The target is Myb/SANT-like DNA-binding domain-containing protein 3 from Pleocyemata, and the starting design is an antibody Fv that lies across its helices.

Target sequence: MAEYGEGAEGRRKWFIPYEKKVLTALIEQHKDVVECKKRDGASNREKEKVWEVIAAQFSAHPSTQARTSRELRRCWENMKARAKKALDR

Starting design: VH: QVQLQESGPGLVKPSETLSLTCTVSGYTNTFLISWNWIRQPFGKGLEWMGYIDDNGQTNFNPSLKNRVTISRDTSKNQFSLKLSSVTAADTAVYYCARGFLGFDFDYWGQGTTVTVSS VL: DIQMTQSPSSLSASVGDRVTITCRASQDVKKWLNWYQQKPGKAPKLLIYYASALYSGVPSRFSGSGSGTDYTFTISSLQPEDIATYFCQQSKGNPATFGGGTKLEIK

Predicted structure:
């Protein structure tokens, strides 16, 4: 069984490299929805649903700390920004 | 896109070993991926047989009583099934499938029919 | 093993009808429940995962819901191309196990 911290209390603030690897794989699996450019209400609701699924998948993984969909989405946005900066070099 | 294709003999004699190979082509991320064998007897439901993951670790359905071996050849992008001591009850369509997070089977081969008969 | 009981085993419906198929697990699968479509002579195709998430490219008339041991698959408006057998499958426990299937026919 995966070792989660007791609820949200005491969890690490930062993501470790393995967790970013897991998150990347989850996003790749859902990329058609996660990276959808449509801005209508139906597309936004579907995107929100998928982020909740990603959060469930991430939190169930044995080597990750439980995270909310908001935290994972923020982490992904930061990872994209860092990758773009590296390509511009 | 990932494509899977089963190959192997369609007829196997009772008590012998059924041997199948799945060839994987196209782009695929292997992290969090399992490579599975799933079978379906005619007119019946699906039965998961086992997997091998990207680390080479295997896991088998206990209902098959240790008759199953799954192996992979990463240089050929292939993984294989051996099922020993077959009987008529092992007659089925055999599928290979990619699993995400173990058991979410998102890509399947076309299936290959194996008949166990004298 | 987690046993999956699917009902009905067969179903006839007209184009445009709402179709509902149910799946019951022998223990709580915590939404780790998938739905597949299998057309004659073809491999299954994943439609729904994690009880309600629509797989890429799957039409929105397909949906899933449920929690605990009881799960439901719905086609909101049946189309002629939806003739198939539908399977549920739990992805929570080892071994993975499938429901017995529901054969869907058009009247």
């Amino acid at each position: 069984m995966a070792e989660y911290g007791e609820g949200a209390e005491g969890r690490r603030k930062w993501f470790i490299p393995y967790e970013k690897k897991v998150l990347t794989a989850l996003i790749e699996q859902h990329k058609d929805v996660v990276e959808c450019k449509k801005r209508d209400g139906a597309s936004n609701r579907e995107k929100e649903k998928v982020w909740e699924v990603i959060a469930a998948q991430f939190s169930a993984h044995p080597s990750t700390q439980a995270r909310t969909s908001r935290e994972l989405r923020r982490c992904w946005e930061n990872m994209k920004a860092r990758a773009k900066k590296a390509l511009d070099r | 896109q990932v494509q899977l294709q089963e190959s192997g003999p369609g007829l196997v004699k009772p008590s012998e070993t059924l041997s199948l190979t799945c060839t994987v082509s196209g782009y695929t991320n292997t992290f969090l991926i399992s490579w599975n064998w799933i079978r379906q007897p005619f007119g019946k439901g699906l039965e998961w047989m086992g997997y091998i993951d990207d680390n080479g670790q295997t896991n088998f359905n206990p209902s098959l009583k240790n008759r199953v071996t799954i192996s992979r050849d990463t240089s050929k992008n292939q993984f294989s099934l051996k099922l020993s001591s077959v009987t008529a009850a092992d007659t089925a369509v055999y599928y290979c499938a990619r699993g995400f997070l173990g058991f979410d089977f998102d890509y399947w081969g076309q299936g290959t029919t194996v008949t166990v008969s004298s | 093993d987690i046993q999956m009981t699917q009902s009905p085993s067969s179903l006839s419906a007209s184009v445009g009808d709402r179709v509902t198929i149910t799946c019951r697990a022998s223990q709580d699968v915590k939404k780790w429940l998938n739905w597949y479509q299998q057309k004659p002579g073809k491999a299954p195709k994943l439609l729904i995962y994690y009880a309600s998430a629509l797989y890429s490219g799957v039409p929105s008339r397909f949906s899933g819901s449920g929690s605990g041991t009881d799960y439901t698959f719905t086609i909101s408006s049946l189309q002629p191309e939806d003739i198939a057998t539908y399977f549920c499958q739990q992805s929570k426990g080892n071994p993975a196990t499938f429901g017995g299937g529901t054969k869907l026919e058009i009247k």

Numbering is sequential along each chain, and binder residues are marked VH or VL. VH Phe31 rests on target Tyr18, Lys21, Val22 and Ala25, with VH Leu32 beside it. VH Phe100 and Leu101 cover target Leu26, while VH Arg98 and Asp106 hydrogen-bond to target Gln29. VL Trp32, Tyr49 and Tyr50 line the target helix from Val53 to Ala60, and VL Tyr49 and Ser56 hydrogen-bond to target His30 and Asp32, respectively. All structures and outcomes here are a model's in silico predictions, not measurements.

What happens with VH Leu32Gln and VH Phe100Trp?

Result: The predicted effect is strongly negative. In the parent, VH Leu32 touches target Val22, Ala25 and His61, and VH Phe100 meets target Leu26 and Gln29. The variant cannot be placed reliably. Added polarity or extra bulk may suit this largely nonpolar patch poorly.

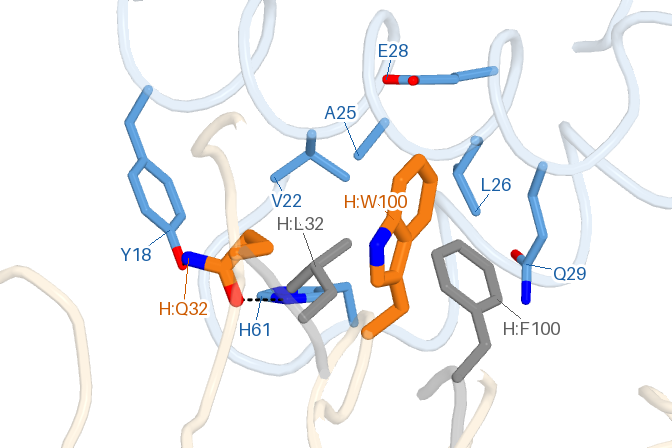
VH Leu32Gln and Phe100Trp near target Val22, Leu26 and Gln29, with old side chains gray, new ones orange and target residues blue. These views use one predicted model apiece and draw its polar contacts as dashes; only those that persist from model to model count as bonds in the text.

How does the design respond to VH Phe31Gln with VL Ser52Ile?

Result: A large negative effect is predicted, and no dependable pose emerges. VL Ser52 only grazes target Lys49, whereas VH Phe31 covers the target helix from Tyr18 to Ala25. Losing the ring is the likelier cause, though the pair does not isolate it.

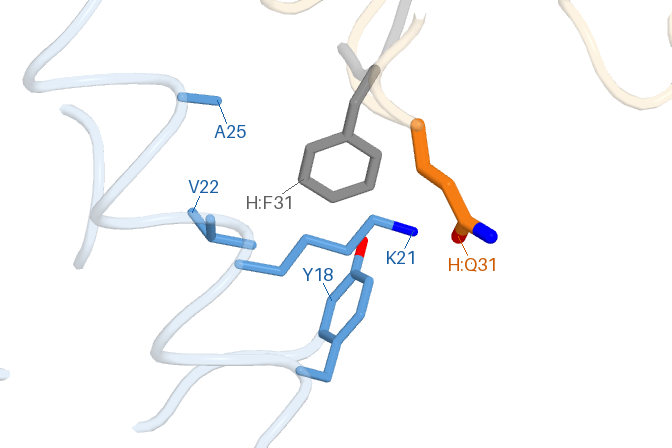
VH Phe31Gln beside target Tyr18, Lys21, Val22 and Ala25.

What about VH Arg98Gln together with VH Leu101Phe?

Result: The predicted effect is strongly positive, and this variant becomes the parent. VH Leu101 lay against target Leu26 and Gln57; phenylalanine keeps Gln57 and reaches target Ala60 and His61, the latter no longer touched by VH Leu32. VH Gln98 gives up the hydrogen bond to target Gln29. The broad ring plausibly fits the end of the helix well enough to outweigh that loss.

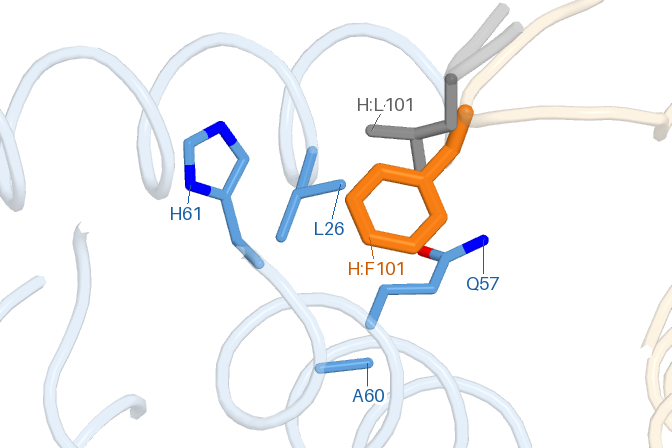
VH Leu101Phe among target Leu26, Gln57, Ala60 and His61.

What follows from VH Ile33Val and VH Gln98Arg?

Result: The predicted effect is positive, and both replacements pass into the new parent. The restored arginine, a long hydrogen-bond donor, reaches target Gln29 again, while neither side chain at VH 33 makes steady target contact. The recovered bond probably explains the gain, which suggests that VH Phe101 drove the previous one.

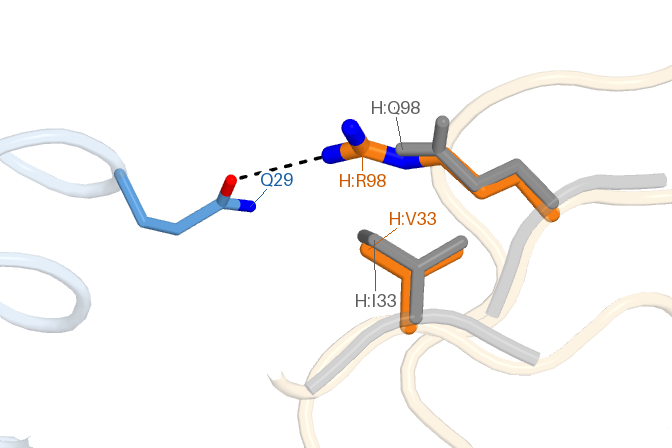
VH Gln98Arg and Ile33Val with target Gln29.

How do VL Ser52Asp and VL Lys92Asn fare?

Result: Their predicted effect is negative. Despite its complementary charge, aspartate only brushes target Lys49, as serine did, and VL 92 has no lasting contact either way. The parent's hydrogen bond from the VL Leu54 backbone to target Glu46 disappears, perhaps because the new acid repels that glutamate.

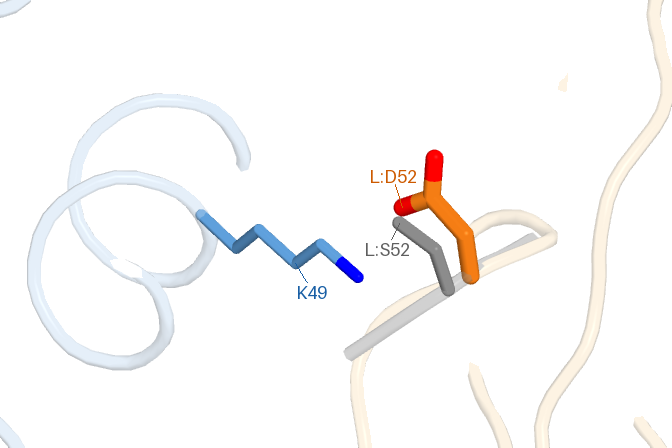
VL Ser52Asp near target Lys49.

What if VH Phe103Leu is paired with VL Ala53Val?

Result: A negative effect is predicted. VL Ala53 skims target Glu46 and Val53; valine settles against the latter, but the VL Leu54 backbone bond to target Glu46 is lost. VH 103 has no steady contact before or after, so any part it plays is probably indirect.

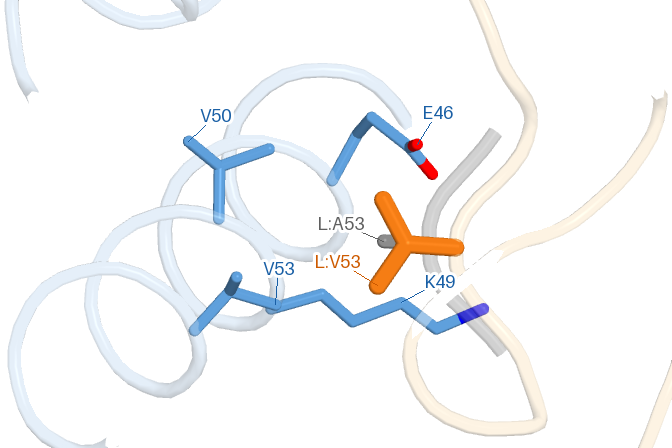
VL Ala53Val facing target Glu46, Lys49, Val50 and Val53.

And if VL Ala53Val comes with VH Asn59Ile?

Result: The predicted effect is again negative. Neither residue at VH 59 engages the target steadily. The valine now presses on target Lys49 and Val53, and the same backbone bond vanishes. The repetition suggests that a branched side chain at VL 53 holds the loop away from target Glu46.

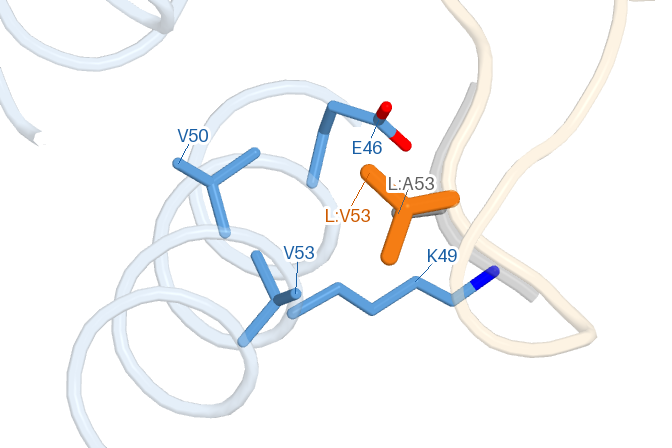
VL Ala53Val with target Glu46, Lys49, Val50 and Val53.

What do VH Gln57Arg and VL Val29Ile do?

Result: The predicted effect is roughly neutral, and the parent is kept. Neither position has a persistent target contact before or after, which may be why the added charge and bulk matter little.

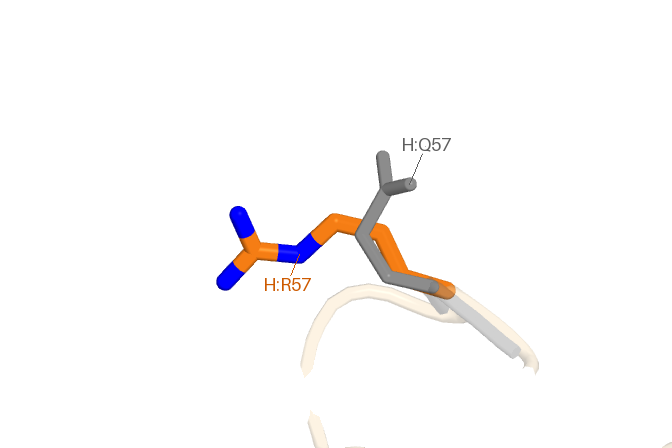
VH Gln57Arg, with no target residue near enough to draw.

What comes of VH Phe31Asp plus VH Phe101Lys?

Result: The predicted effect is large and negative, leaving the pose uncertain. The parent's rings cover separate target patches, one around Tyr18 and Val22, the other around Ala60 and His61. Charged groups are costly to remove from water and probably replace that packing poorly.

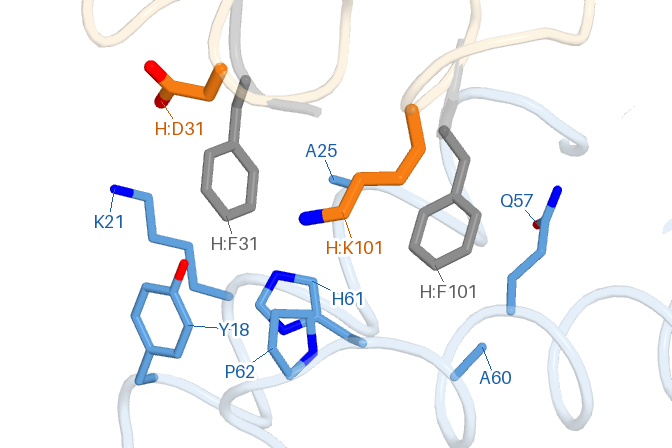
VH Phe31Asp and Phe101Lys laid onto the parent's pose, near target Tyr18, Lys21, Gln57 and His61.

How about VH Phe31Val and VH Asp104Asn?

Result: A strongly negative effect is predicted, with no trustworthy placement. Valine is nonpolar but may be too short to span target Tyr18 to Ala25 as the ring does. VH Asp104 hydrogen-bonds to target Gln57 in the parent, so either replacement could be responsible.

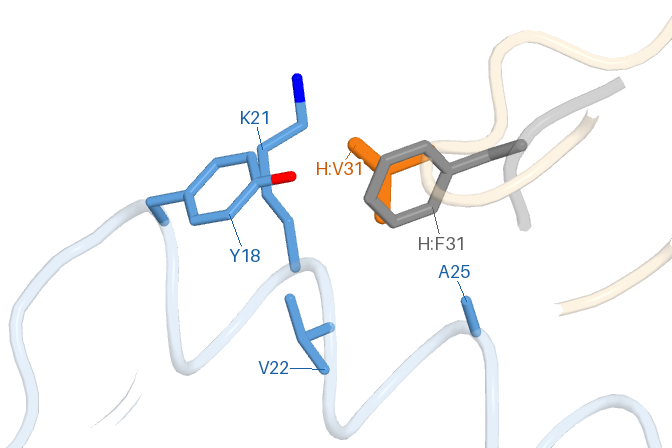
VH Phe31Val beside target Tyr18, Lys21, Val22 and Ala25.

Where do VH Leu32Trp and VL Leu54His lead?

Result: The predicted effect is strongly negative, and the model finds no convincing arrangement. VH Leu32 sits against target Ala25 and Leu26, where tryptophan may not fit. VL Leu54 bonds to target Glu46 through its backbone, so histidine could interfere by shifting the loop.

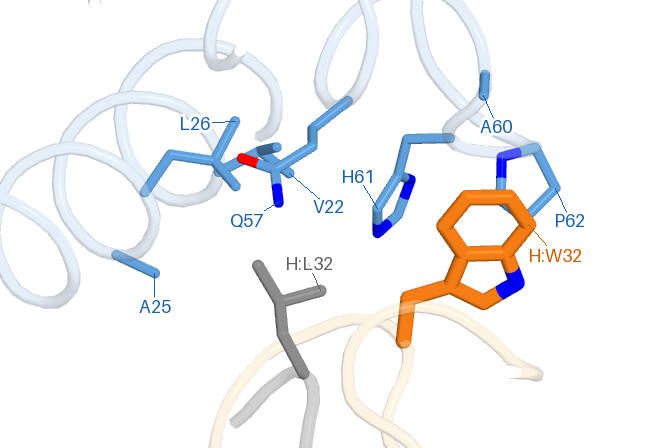
VH Leu32Trp near target Val22, Ala25, Leu26 and His61.

What is the effect of VH Gly99Gln with VL Gly93Ala?

Result: It is predicted to be negative. Neither position contacts the target steadily in either form, but other contacts move. VH Leu32 trades target Ala25 and Leu26 for Val22, and VH Phe101 leaves target Ala60 while gaining Val22 and Leu26. Glycine allows unusual backbone shapes, so replacing VH Gly99 may reshape its loop.

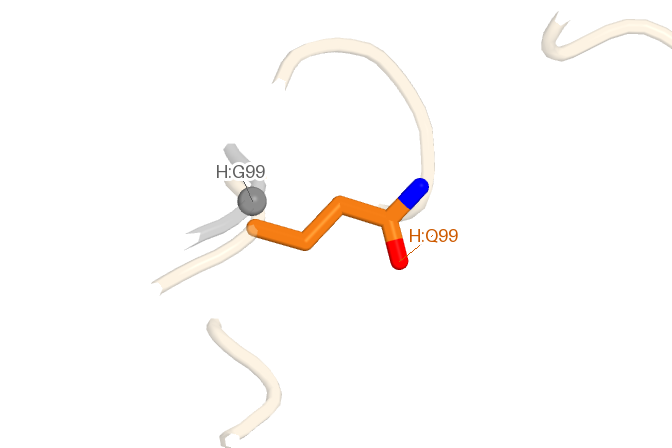
VH Gly99Gln, with no target residue within drawing range.

How does a variant with VL Tyr49Gln and VL Ala53His compare?

Result: The predicted effect is strongly negative. VL Tyr49, a framework residue, hydrogen-bonds to target His30 and lies against His30 and Val53; glutamine merely grazes target His30 and Gln57. The new histidine leans on target Val53, but the bonds to target Glu46 and Asp32 both go. The tyrosine may help seat this whole stretch of VL.

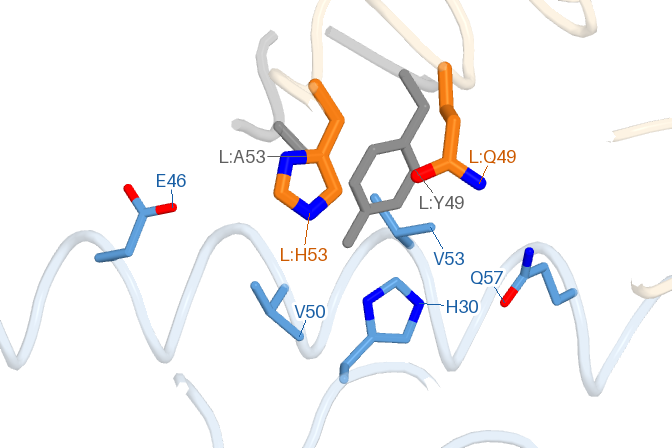
VL Tyr49Gln and Ala53His near target His30, Glu46, Val53 and Gln57.

What happens when VH Phe101Met joins VH Asp104Asn?

Result: A large negative effect is predicted. Methionine keeps target Gln57 and His61 but exchanges Ala60 for Leu26, while VH Leu32 moves from target Leu26 to Val22 and His61. Asparagine loses the hydrogen bond to target Gln57. A flexible chain replacing a ring, a weaker acceptor replacing a carboxylate, or both could account for this.

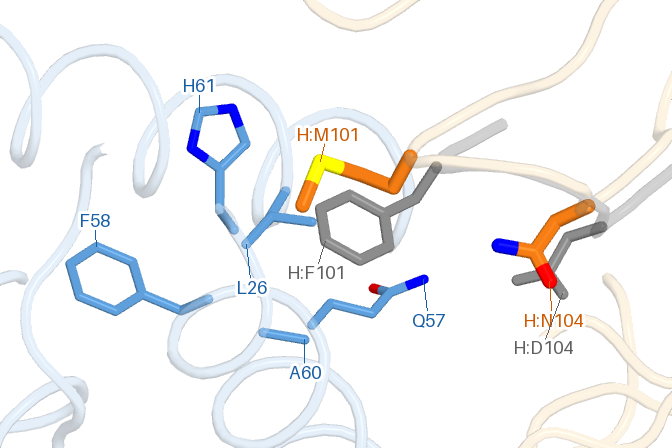
VH Phe101Met and Asp104Asn among target Leu26, Gln57, Ala60 and His61.

What of VL Tyr49His with VL Tyr50Asn?

Result: Their predicted effect is strongly negative, and the pose is unresolved. Together the tyrosines cover target His30, Val53 and Ala56. Smaller polar residues probably cannot fill that space or preserve the bond to target His30.

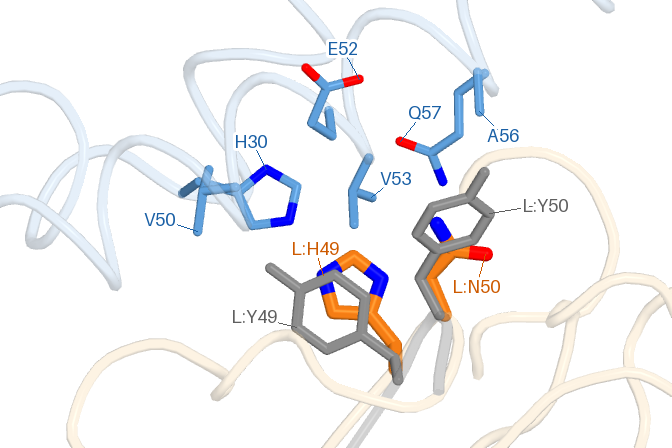
VL Tyr49His and Tyr50Asn facing target His30, Val53 and Ala56.

How do VH Phe31Pro and VL Ser56Asp play out?

Result: The predicted effect is negative by a wide margin, without a reliable pose. Proline removes the ring lying on target Tyr18 and Val22 and constrains the backbone. Aspartate puts a negative charge where serine bonded to target Asp32. Either could plausibly unsettle the interface.

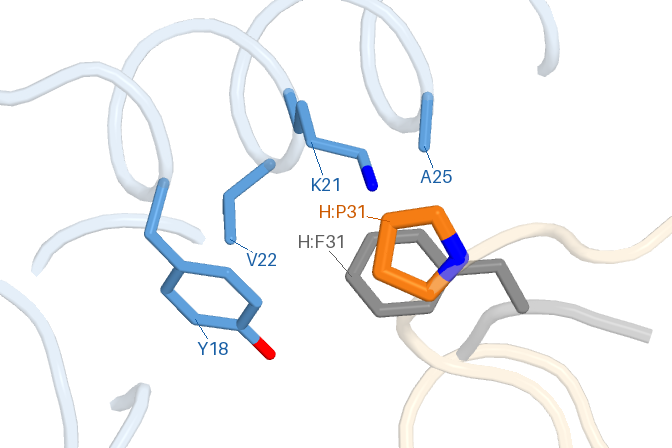
VH Phe31Pro beside target Tyr18, Lys21, Val22 and Ala25.

What changes with VL Tyr49Pro and VL Ser56Ile?

Result: A strongly negative effect is predicted. Proline keeps none of the tyrosine's contacts with target His30 and Val53. Isoleucine, lacking serine's hydroxyl, only brushes target Asp32 instead of bonding to it. VH Leu32 also loses target Ala25, suggesting that the disturbance spreads across the interface.

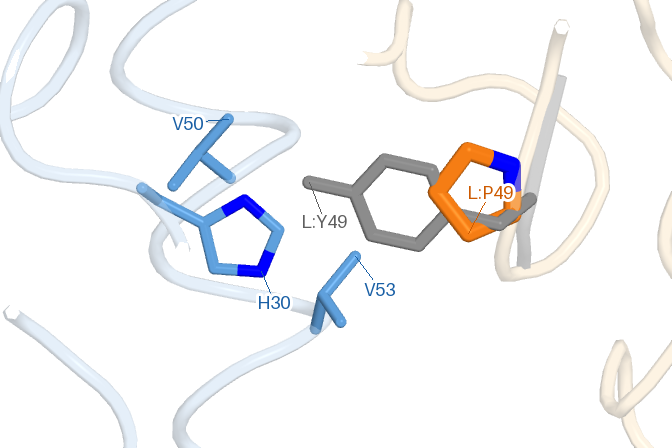
VL Tyr49Pro near target His30, Val50 and Val53.

The best design overall carries VH Ile33Val and VH Leu101Phe, with VH Arg98 restored. Relative to the start, the predicted effect is strongly positive, and the interface is modelled with moderate confidence.

Final design: VH: QVQLQESGPGLVKPSETLSLTCTVSGYTNTFLVSWNWIRQPFGKGLEWMGYIDDNGQTNFNPSLKNRVTISRDTSKNQFSLKLSSVTAADTAVYYCARGFFGFDFDYWGQGTTVTVSS VL: DIQMTQSPSSLSASVGDRVTITCRASQDVKKWLNWYQQKPGKAPKLLIYYASALYSGVPSRFSGSGSGTDYTFTISSLQPEDIATYFCQQSKGNPATFGGGTKLEIK

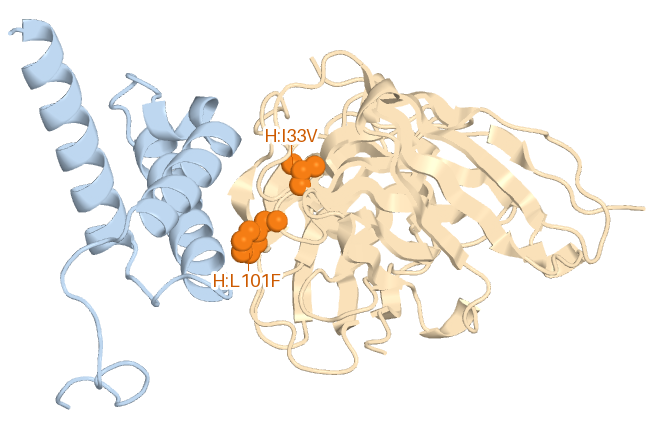
The whole final complex, with the target pale blue, the binder pale orange and side chains that differ from the start as orange spheres.

Against this target, the predictions favor aromatic rings laid on the helices: VH Phe31 on target Tyr18 to Ala25, VH Phe101 on target Gln57, Ala60 and His61, and VL Tyr49 and Tyr50 on target His30, Val53 and Ala56. A medium-sized nonpolar VH Leu32 joins VH Phe100 over target Leu26, and VL Trp32, never varied, covers target Ala56 and Gln57. They also favor keeping hydrogen bonds from VH Arg98 and Asp106 to target Gln29, VH Asp104 to target Gln57, VL Tyr49 to target His30, VL Ser56 to target Asp32, and the VL Leu54 backbone to target Glu46.

Because replacements come in pairs, individual preferences remain inferences. The predictions argue against trading the contacting rings for smaller or charged side chains, making VH 32 polar or bulky, enlarging VL Ala53 or VH Gly99, neutralizing VH Asp104, and placing acids near target Asp32 or Glu46.